Side-chain recognition between a minibinder and a barstar-domain protein

The target is a protein from Intrasporangiaceae that contains a barstar (barnase inhibitor) domain, and the sequence used may be just one domain of it. The binding site combines the exposed edge of its N-terminal strand, a neighboring strand and the face of a helix.

Target sequence: MIRTIGPKVDLAGLIADAIEEGREVHVVEATETKQGTLEAFAEALDFPGWFGHNLDALADCLDHLAEHATQPWELIVDHVAALRAADDPAYTGLHLVLADLTLRHPSIHVTLLAR

Starting binder, 84 residues: GIKVEFFRLEGENGEEYVFLQVTDDDGNEYTPQILKEEEELKLKDAIEIVEEERETFSSYINEKKFRELMRELEKIEEEEEENQ

The two are predicted to dock like this:
Amino acid sequence: MIRTIGPKVDLAGLIADAIEEGREVHVVEATETKQGTLEAFAEALDFPGWFGHNLDALADCLDHLAEHATQPWELIVDHVAALRAADDPAYTGLHLVLADLTLRHPSIHVTLLAR
Amino acid sequence: GIKVEFFRLEGENGEEYVFLQVTDDDGNEYTPQILKEEEELKLKDAIEIVEEERETFSSYINEKKFRELMRELEKIEEEEEENQ
Repeated sequence: MIRTIGPKVDLAGLIADAIEEGREVHVVEATETKQGTLEAFAEALDFPGWFGHNLDALADCLDHLAEHATQPWELIVDHVAALRAADDPAYTGLHLVLADLTLRHPSIHVTLLAR
Repeated sequence: GIKVEFFRLEGENGEEYVFLQVTDDDGNEYTPQILKEEEELKLKDAIEIVEEERETFSSYINEKKFRELMRELEKIEEEEEENQ
């Protein structure tokens, strides 16, 4: 399941709530482009240098990290409204990757910030 | 009020995903994923899907609000049956 919040957002409150629940918090800043957003994931989650910068590679890297996670996650993707407005197919692809991640790994919570 | 709708997304391999979207009174959106197995999904199917994801919903909206969501979904289903 994916939760989408916005445009009015209290990010600090979301982070504090997730930490109170014992979740490891990851914040990814989406951009207006698919490639910029993929780079933001790679930087925030420390993907290996051979990361293939496509949605299938994103799905594989997230799945690998989730399988080795020692805590439940809160994955926050900020500024998804900018991506959606500029590249709706990329937003749709990202949404599908993240939704599938939450089905395969119920301990991972995904929150999108529509700002 | 609570809003419930179904929408479709197409995966890269041509696989079609059907999503349930629930919007609460604050305008927050919750999107449980479901695969389209039949041509038409009904509100009764939505109730079962939301119940299956109870733990995740409860972590976001607390148990009291989850029970209110379930009652609203059941009320909407009853209204559909009465209009037949």

In the starting model, the binder's third strand pairs with the target's first, Glu29 and Thr31 forming backbone hydrogen bonds to target Thr4 and Ile2. On one side, binder Leu9, Tyr17, Phe19 and Gln33 cover the target helix running from Thr92 to Leu103. On the other, Tyr30, Pro32 and the binder's first helix surround target Met1.

All structures and binding effects described here come from computation, not from measurement. Each mutant is built from the best design so far, the incumbent, and compared with it.

The first mutant combines L9Q, N13K and N28V. Binder Leu9 rests on target Thr92 and Leu96, Asn13 has no persistent contact, and Asn28 grazes target Thr4 and Ile5. Predicted binding is greatly improved, and the mutant becomes the incumbent. Gln9 keeps the leucine's packing and adds a hydrogen bond to target His95, Val28 lies against Arg3 and Ile5, and Lys13 just reaches Asp56. Binder Ser59 and Tyr60 also gain hydrogen bonds, to target His109 and the Val110 backbone. An amide suits a histidine neighbor and valine suits a strand, but the credit cannot be divided.

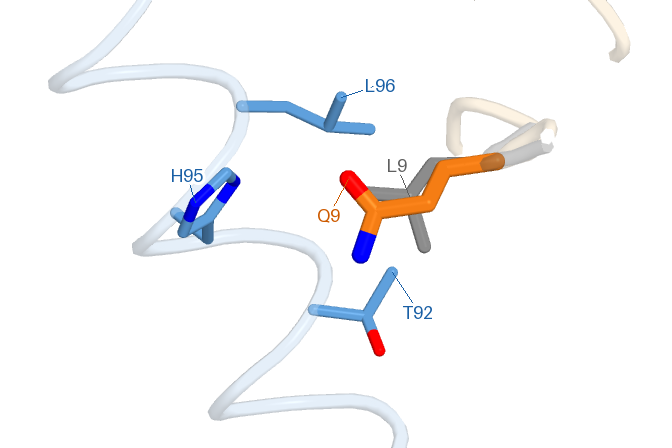
L9Q beside target Thr92, His95 and Leu96, with the old side chain gray, the new one orange and target residues blue. Each close-up shows one of several predicted models, with close polar atoms joined by dashes; the text follows the consensus of the predictions, so the two can differ.

F19L alters a second-strand residue whose ring covers target His95, Leu96 and Ala99. The mutant is a far poorer predicted binder. Leu19 only brushes His95 and Leu96 and misses Ala99, so hydrophobicity alone seems insufficient without the ring's breadth.

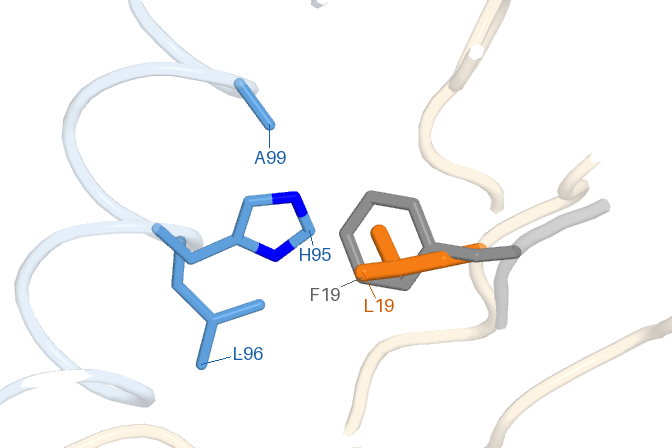
F19L with target His95, Leu96 and Ala99.

Binder Gln33, in a loop, leans on target Leu103, and Q33D replaces it with a shorter acid. The substitution is predicted to be severely damaging. Asp33 scarcely reaches Leu103, and packing by binder Gln9, Phe19 and Val28 thins. A short carboxylate is probably a poor partner for this nonpolar surface.

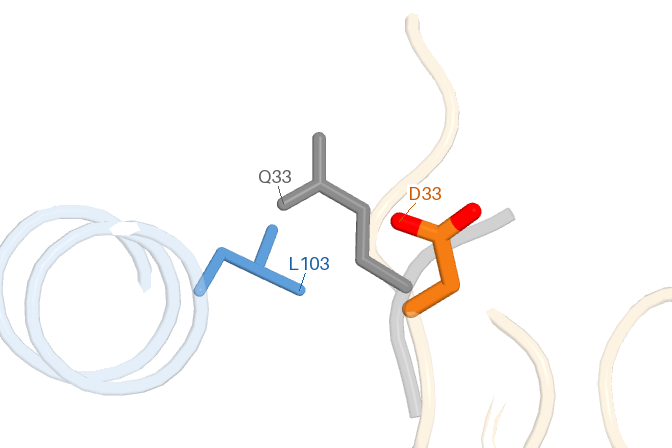
Q33D with target Leu103.

T31F puts a ring in the pairing strand, where binder Thr31 bonds to target Ile2 backbone to backbone. This is computed to be highly unfavorable. Phe31 keeps the bond and adds packing on Ile2 and His95, but binder Gln9 loses target Leu96, and the following loop trades Leu103 for Ala99 and Asp100. The bulk may disturb the binder's seating on the helix.

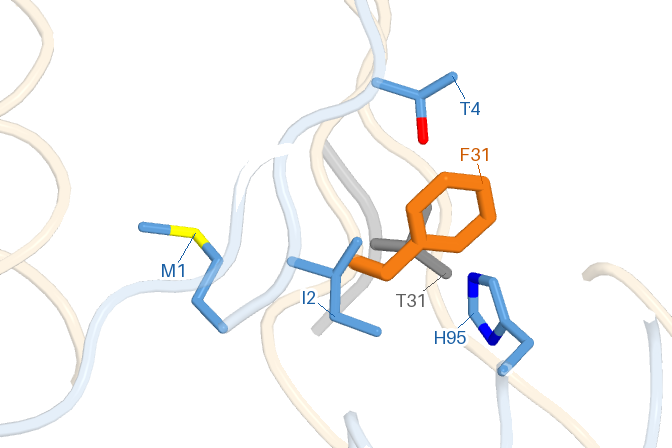
T31F among target Met1, Ile2, Thr4 and His95.

E29N changes the binder residue whose backbone pairs with target Thr4. The mutant is far inferior by the score. No reliable bound arrangement emerges, so its contacts cannot be read. Evidently a position that bonds through its main chain can still be sensitive to its side chain.

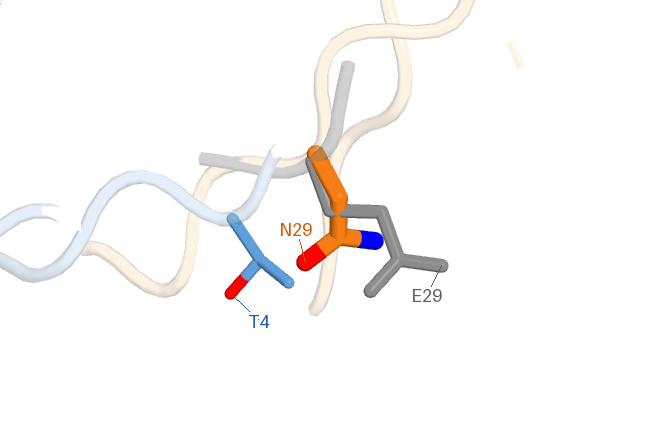
E29N near target Thr4.

Q9R, E12L and T31I are tried together. Binder Gln9 touches target Thr92, His95 and Leu96, Glu12 forms a salt bridge with target Lys34, and Thr31 pairs with Ile2. Predicted binding is sharply reduced. Arg9 bonds to Thr92 but gives up His95 and Leu96 and approaches the like charge of target Arg84. Leu12 exchanges the salt bridge for packing on Leu55, while Ile31 stays paired and touches His95. The electrostatic changes are plausible causes, though none is isolated.

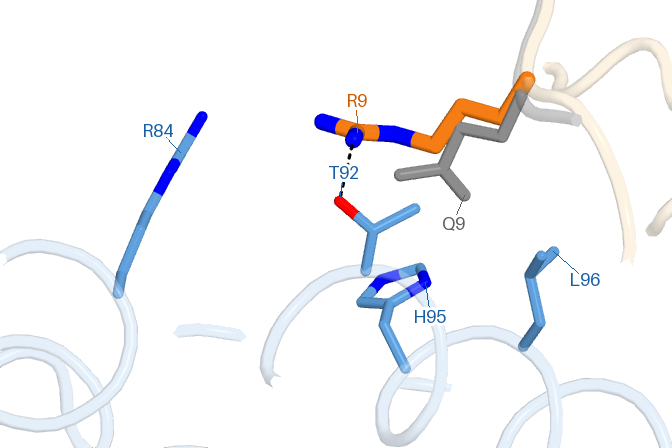
Q9R with target Arg84, Thr92, His95 and Leu96.

K13E reverses the charge of a binder loop residue lying at the fringe of target Asp56. The result is a poorer predicted binder. Glu13 has no lasting contact, and binder Gln9, Phe19 and Val28 each lose some packing. An acid may be less welcome than a lysine near the aspartate.

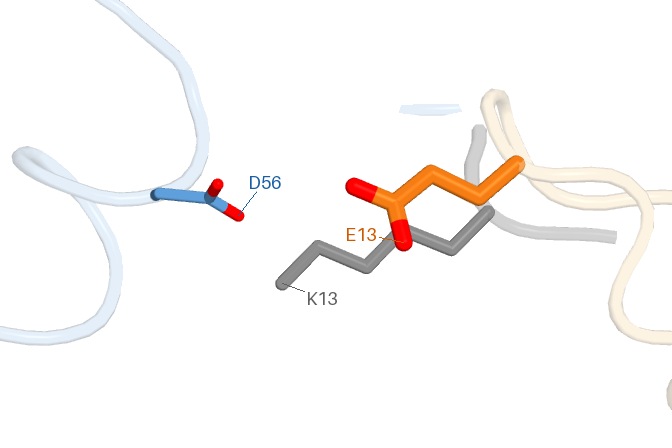
K13E near target Asp56.

E10D shortens a first-strand residue that only skims target Thr92 and Leu96. Predicted binding falls steeply. Asp10 now skims Pro89 and Thr92, while binder Gln9 loses Leu96 and Leu35 loses Leu103. The faint contacts at position 10 hardly explain this, and aspartate's low strand propensity may contribute.

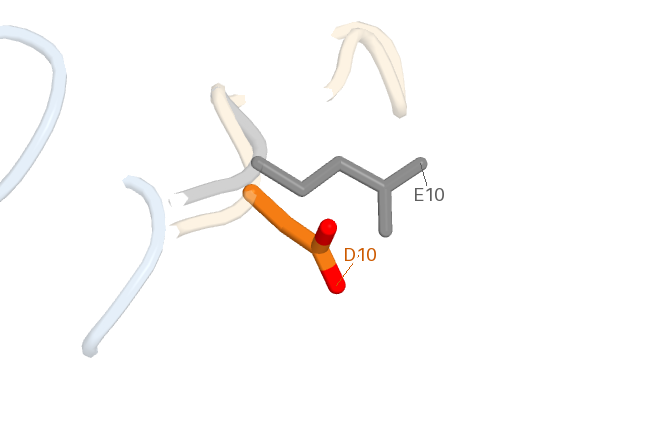
E10D with the old binder laid onto the new pose and no target residue close enough to draw.

E10N puts a neutral amide in place of the same glutamate at the edge of Thr92 and Leu96. It is computed to be unfavorable, though less so than aspartate. Asn10 retains only a glancing contact with Thr92. Both replacements are shorter and less suited to strands, which suggests that length or backbone preference matters more than keeping the charge.

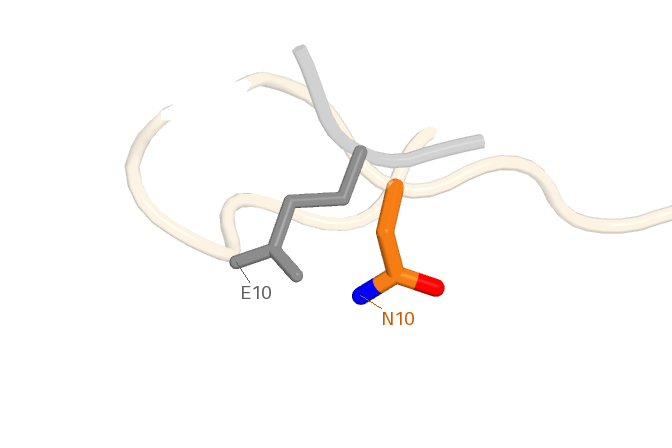
E10N with the old binder laid onto the new pose and no target residue within drawing range.

E29I places a branched hydrocarbon at the binder position paired with target Thr4. The substitution is predicted to be very damaging. As with asparagine, the complex cannot be modelled with confidence. Isoleucine is a good strand former, so the common loss is more likely glutamate's charge or reach, although no side-chain contact confirms this.

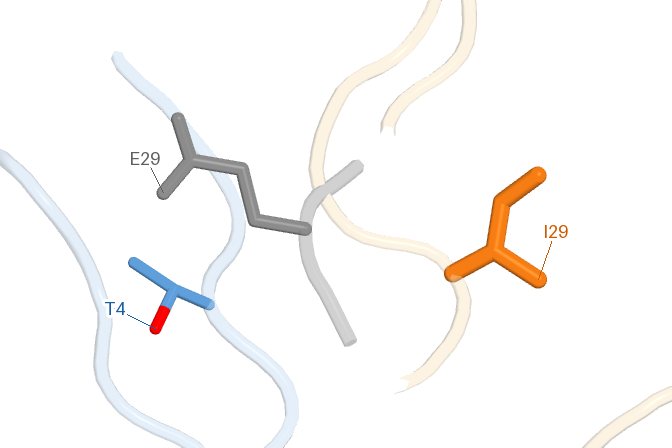
E29I laid onto the earlier design's pose, beside target Thr4.

E53A trims a residue in the binder's first helix that touched target Met1 in the starting model but has no regular contact in the incumbent. The mutant is inferior by the score. Ala53 also makes no contact, while binder Ile34 gains target Ala99 and Leu35 loses Leu103. These shifts offer no clear explanation.

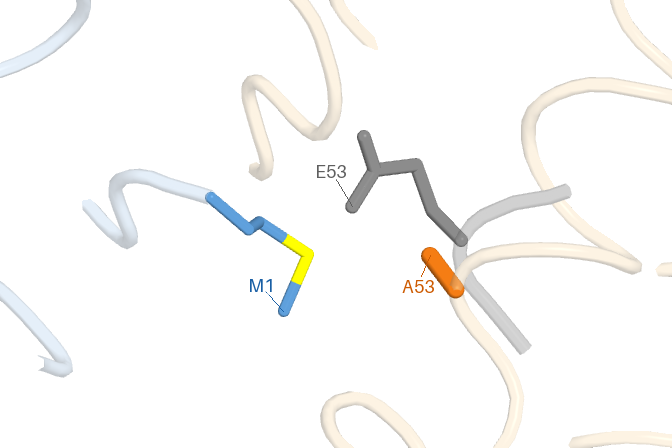
E53A near target Met1.

F66Y adds a hydroxyl in the binder's second helix, at a position with no sustained target contact. The mutant is far superior by the score and becomes the incumbent. Tyr66 likewise stays off the target, and the only change noted is that binder Leu35 leaves Leu103. The contacts do not account for the gain, which may arise within the binder's own fold.

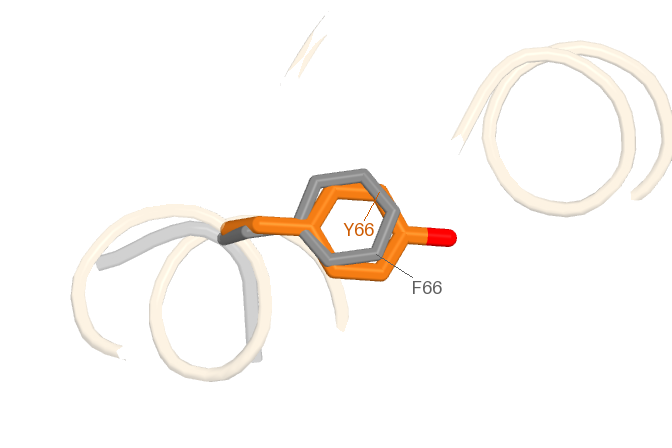
F66Y, with no target residue near enough to draw.

In the new incumbent, binder Val28 packs against target Arg3, and V28Q makes it longer and polar. Predicted binding is much reduced. Gln28 lies against Ile5 instead. A compact, branched residue probably supports the pairing strand better, consistent with the earlier gain when valine and two other substitutions came in.

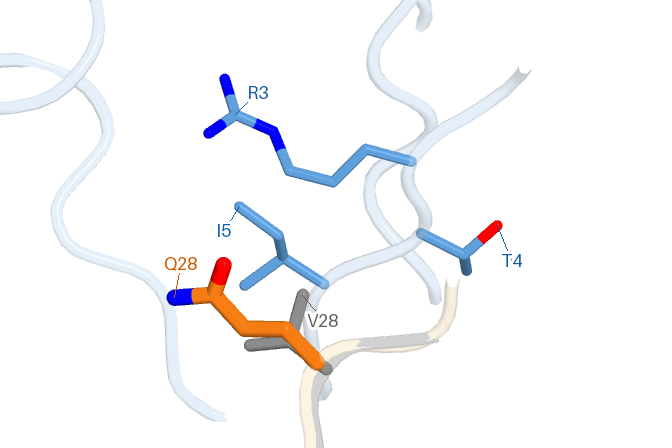
V28Q with target Arg3, Thr4 and Ile5.

Another mutant joins F19L, Y30F and E40D. Binder Phe19 covers target His95, Leu96 and Ala99, Tyr30 lies on Met1 and Arg3, and Glu40 has no stable contact. The combination is computed to be strongly unfavorable. Phe30 keeps the tyrosine's packing and Asp40 stays clear, but Leu19 only grazes His95, and the hydrogen bonds from Gln9 to His95 and Ser59 to His109 disappear. F19L, already harmful alone, is the likeliest cause.

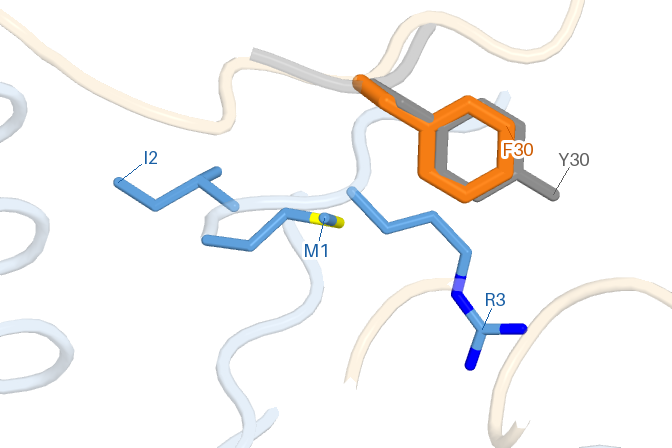
Y30F with target Met1, Ile2 and Arg3.

F19R exchanges the ring over target His95, Leu96 and Ala99 for a long cation. This is a much poorer predicted binder. Arg19 hydrogen-bonds to His95 and packs on Leu96 but leaves Ala99, and binder Pro32 loses target Met1. As with leucine, the broad aromatic cover is gone, and a polar bond apparently cannot replace it.

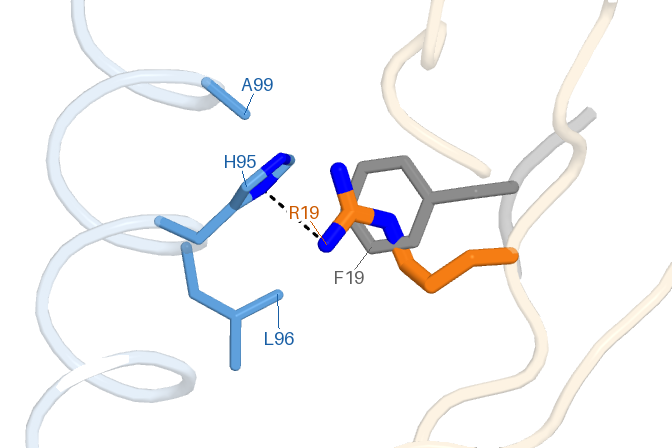
F19R with target His95, Leu96 and Ala99.

Y30F is next combined with N62S and K65I. Of the original binder residues, only Tyr30 consistently touches the target, at Met1 and Arg3. The set is predicted to be highly damaging. The model settles on no trustworthy complex. Since Phe30 kept its packing before, the other two substitutions may be involved, but their effects cannot be separated.

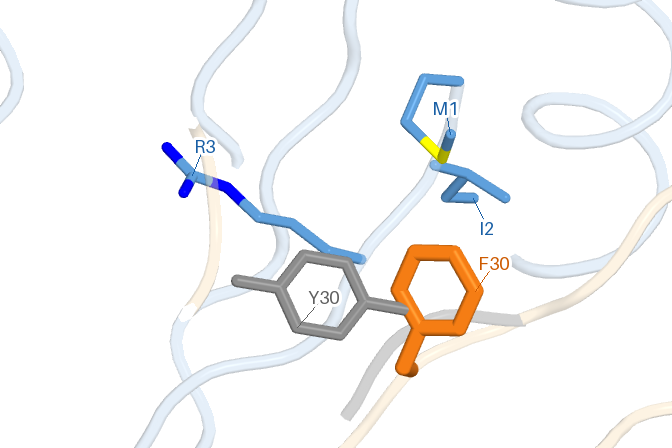
Y30F, from the mutant also carrying N62S and K65I, with target Met1, Ile2 and Arg3.

Y17F, Q33M and Y60E alter three interface residues. Binder Tyr17 touches target Leu96, and Gln33 touches Leu103. Tyr60 packs on Met1, Arg3 and His109, bonds to the backbones of Met1 and Val110, and bonds through its own backbone to Arg3. The mutant is greatly inferior by the score, and its placement on the target is uncertain. Losing so well connected a tyrosine is the natural suspect, though Y60E is not tested alone.

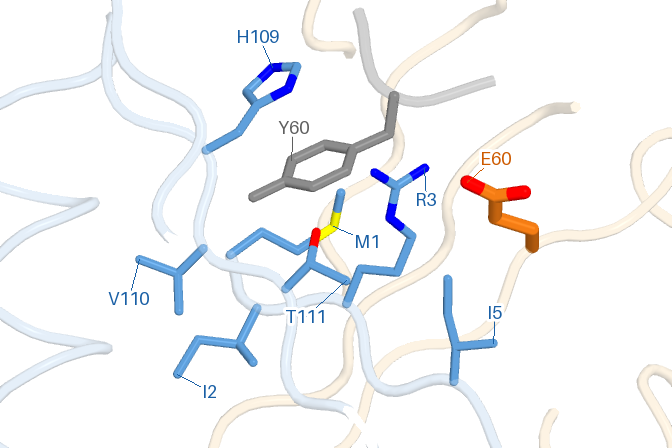
Y60E laid onto the earlier design's pose, with target residues including Met1, Arg3, His109 and Val110.

F19L and Y30F are also tried with Q33I, changing the binder residues that meet the target's His95 to Ala99 patch, Met1 and Arg3, and Leu103, respectively. Predicted binding drops heavily. Leu19 has no dependable contact, Phe30 again keeps its packing, and Ile33 moves to Ala99. Binder Gln9 loses its His95 bond and its Leu96 packing. The missing ring at position 19 could suffice, leaving isoleucine's own effect unknown.

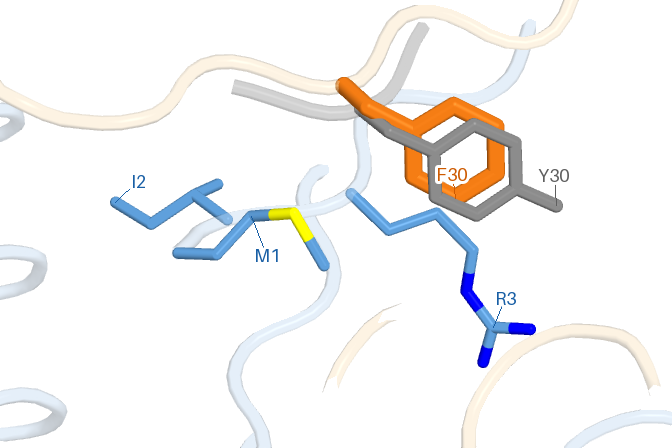
Y30F, from the mutant also carrying F19L and Q33I, with target Met1, Ile2 and Arg3.

E16D, I34L and E81I change binder residues in the second strand, a loop and the second helix, none in steady touch with the target. Together they are computed to be very unfavorable. The new residues make no steady contacts either, but binder Gln9 shifts its hydrogen bond from His95 to Thr92 and leaves Leu96, Phe19 loses Ala99, and Glu12 nears the like charge of target Asp87. The effect appears indirect and cannot be assigned to one substitution.

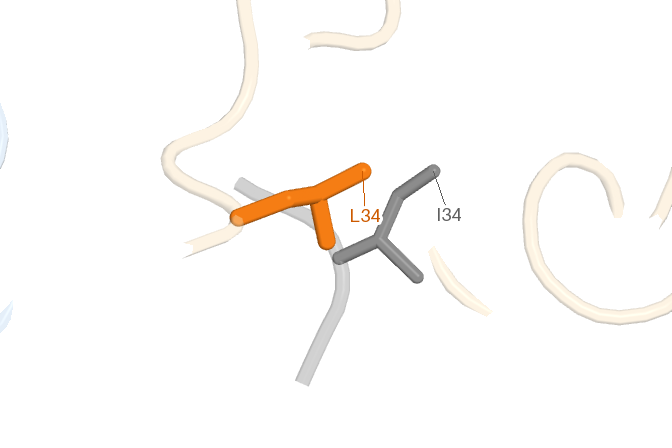
I34L, with no target residue close enough to draw.

The best design overall carries L9Q, N13K, N28V and F66Y. It is a far better predicted binder than the starting design, and its interface is modelled with confidence.

Final sequence: GIKVEFFRQEGEKGEEYVFLQVTDDDGVEYTPQILKEEEELKLKDAIEIVEEERETFSSYINEKKYRELMRELEKIEEEEEENQ

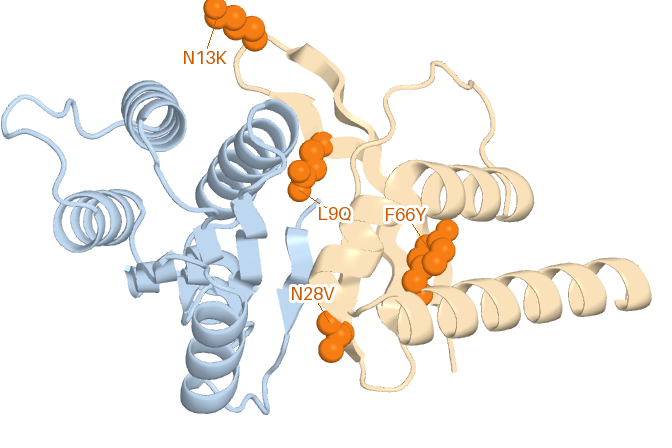
The final complex, with the target pale blue, the binder pale orange and side chains that differ from the start as orange spheres.

For this target, the predictions favor a binder that pairs a strand with Ile2 and Thr4 and covers the surfaces on both sides. In that strand they favor compact Val28 against target Arg3, glutamate at 29 and small Thr31. Over the target helix they favor aromatic Phe19 across His95, Leu96 and Ala99, and Gln33 reaching Leu103. The best model also has Gln9 both packing and bonding to His95, Tyr17 on Leu96, and the rings of Tyr30 and Tyr60 on Met1 and Arg3, with Ser59 and Tyr60 bonding to His109 and Val110. These last preferences are less certain, since none is tested singly.

Around the interface, the predictions favor retaining Glu10, Lys13, Glu53 and Tyr66, despite little or no direct contact. They disfavor leucine or arginine at binder position 19, a bulky ring at 31, glutamine at 28, asparagine or isoleucine at 29, shorter side chains at 10, and acids at 13 and 33.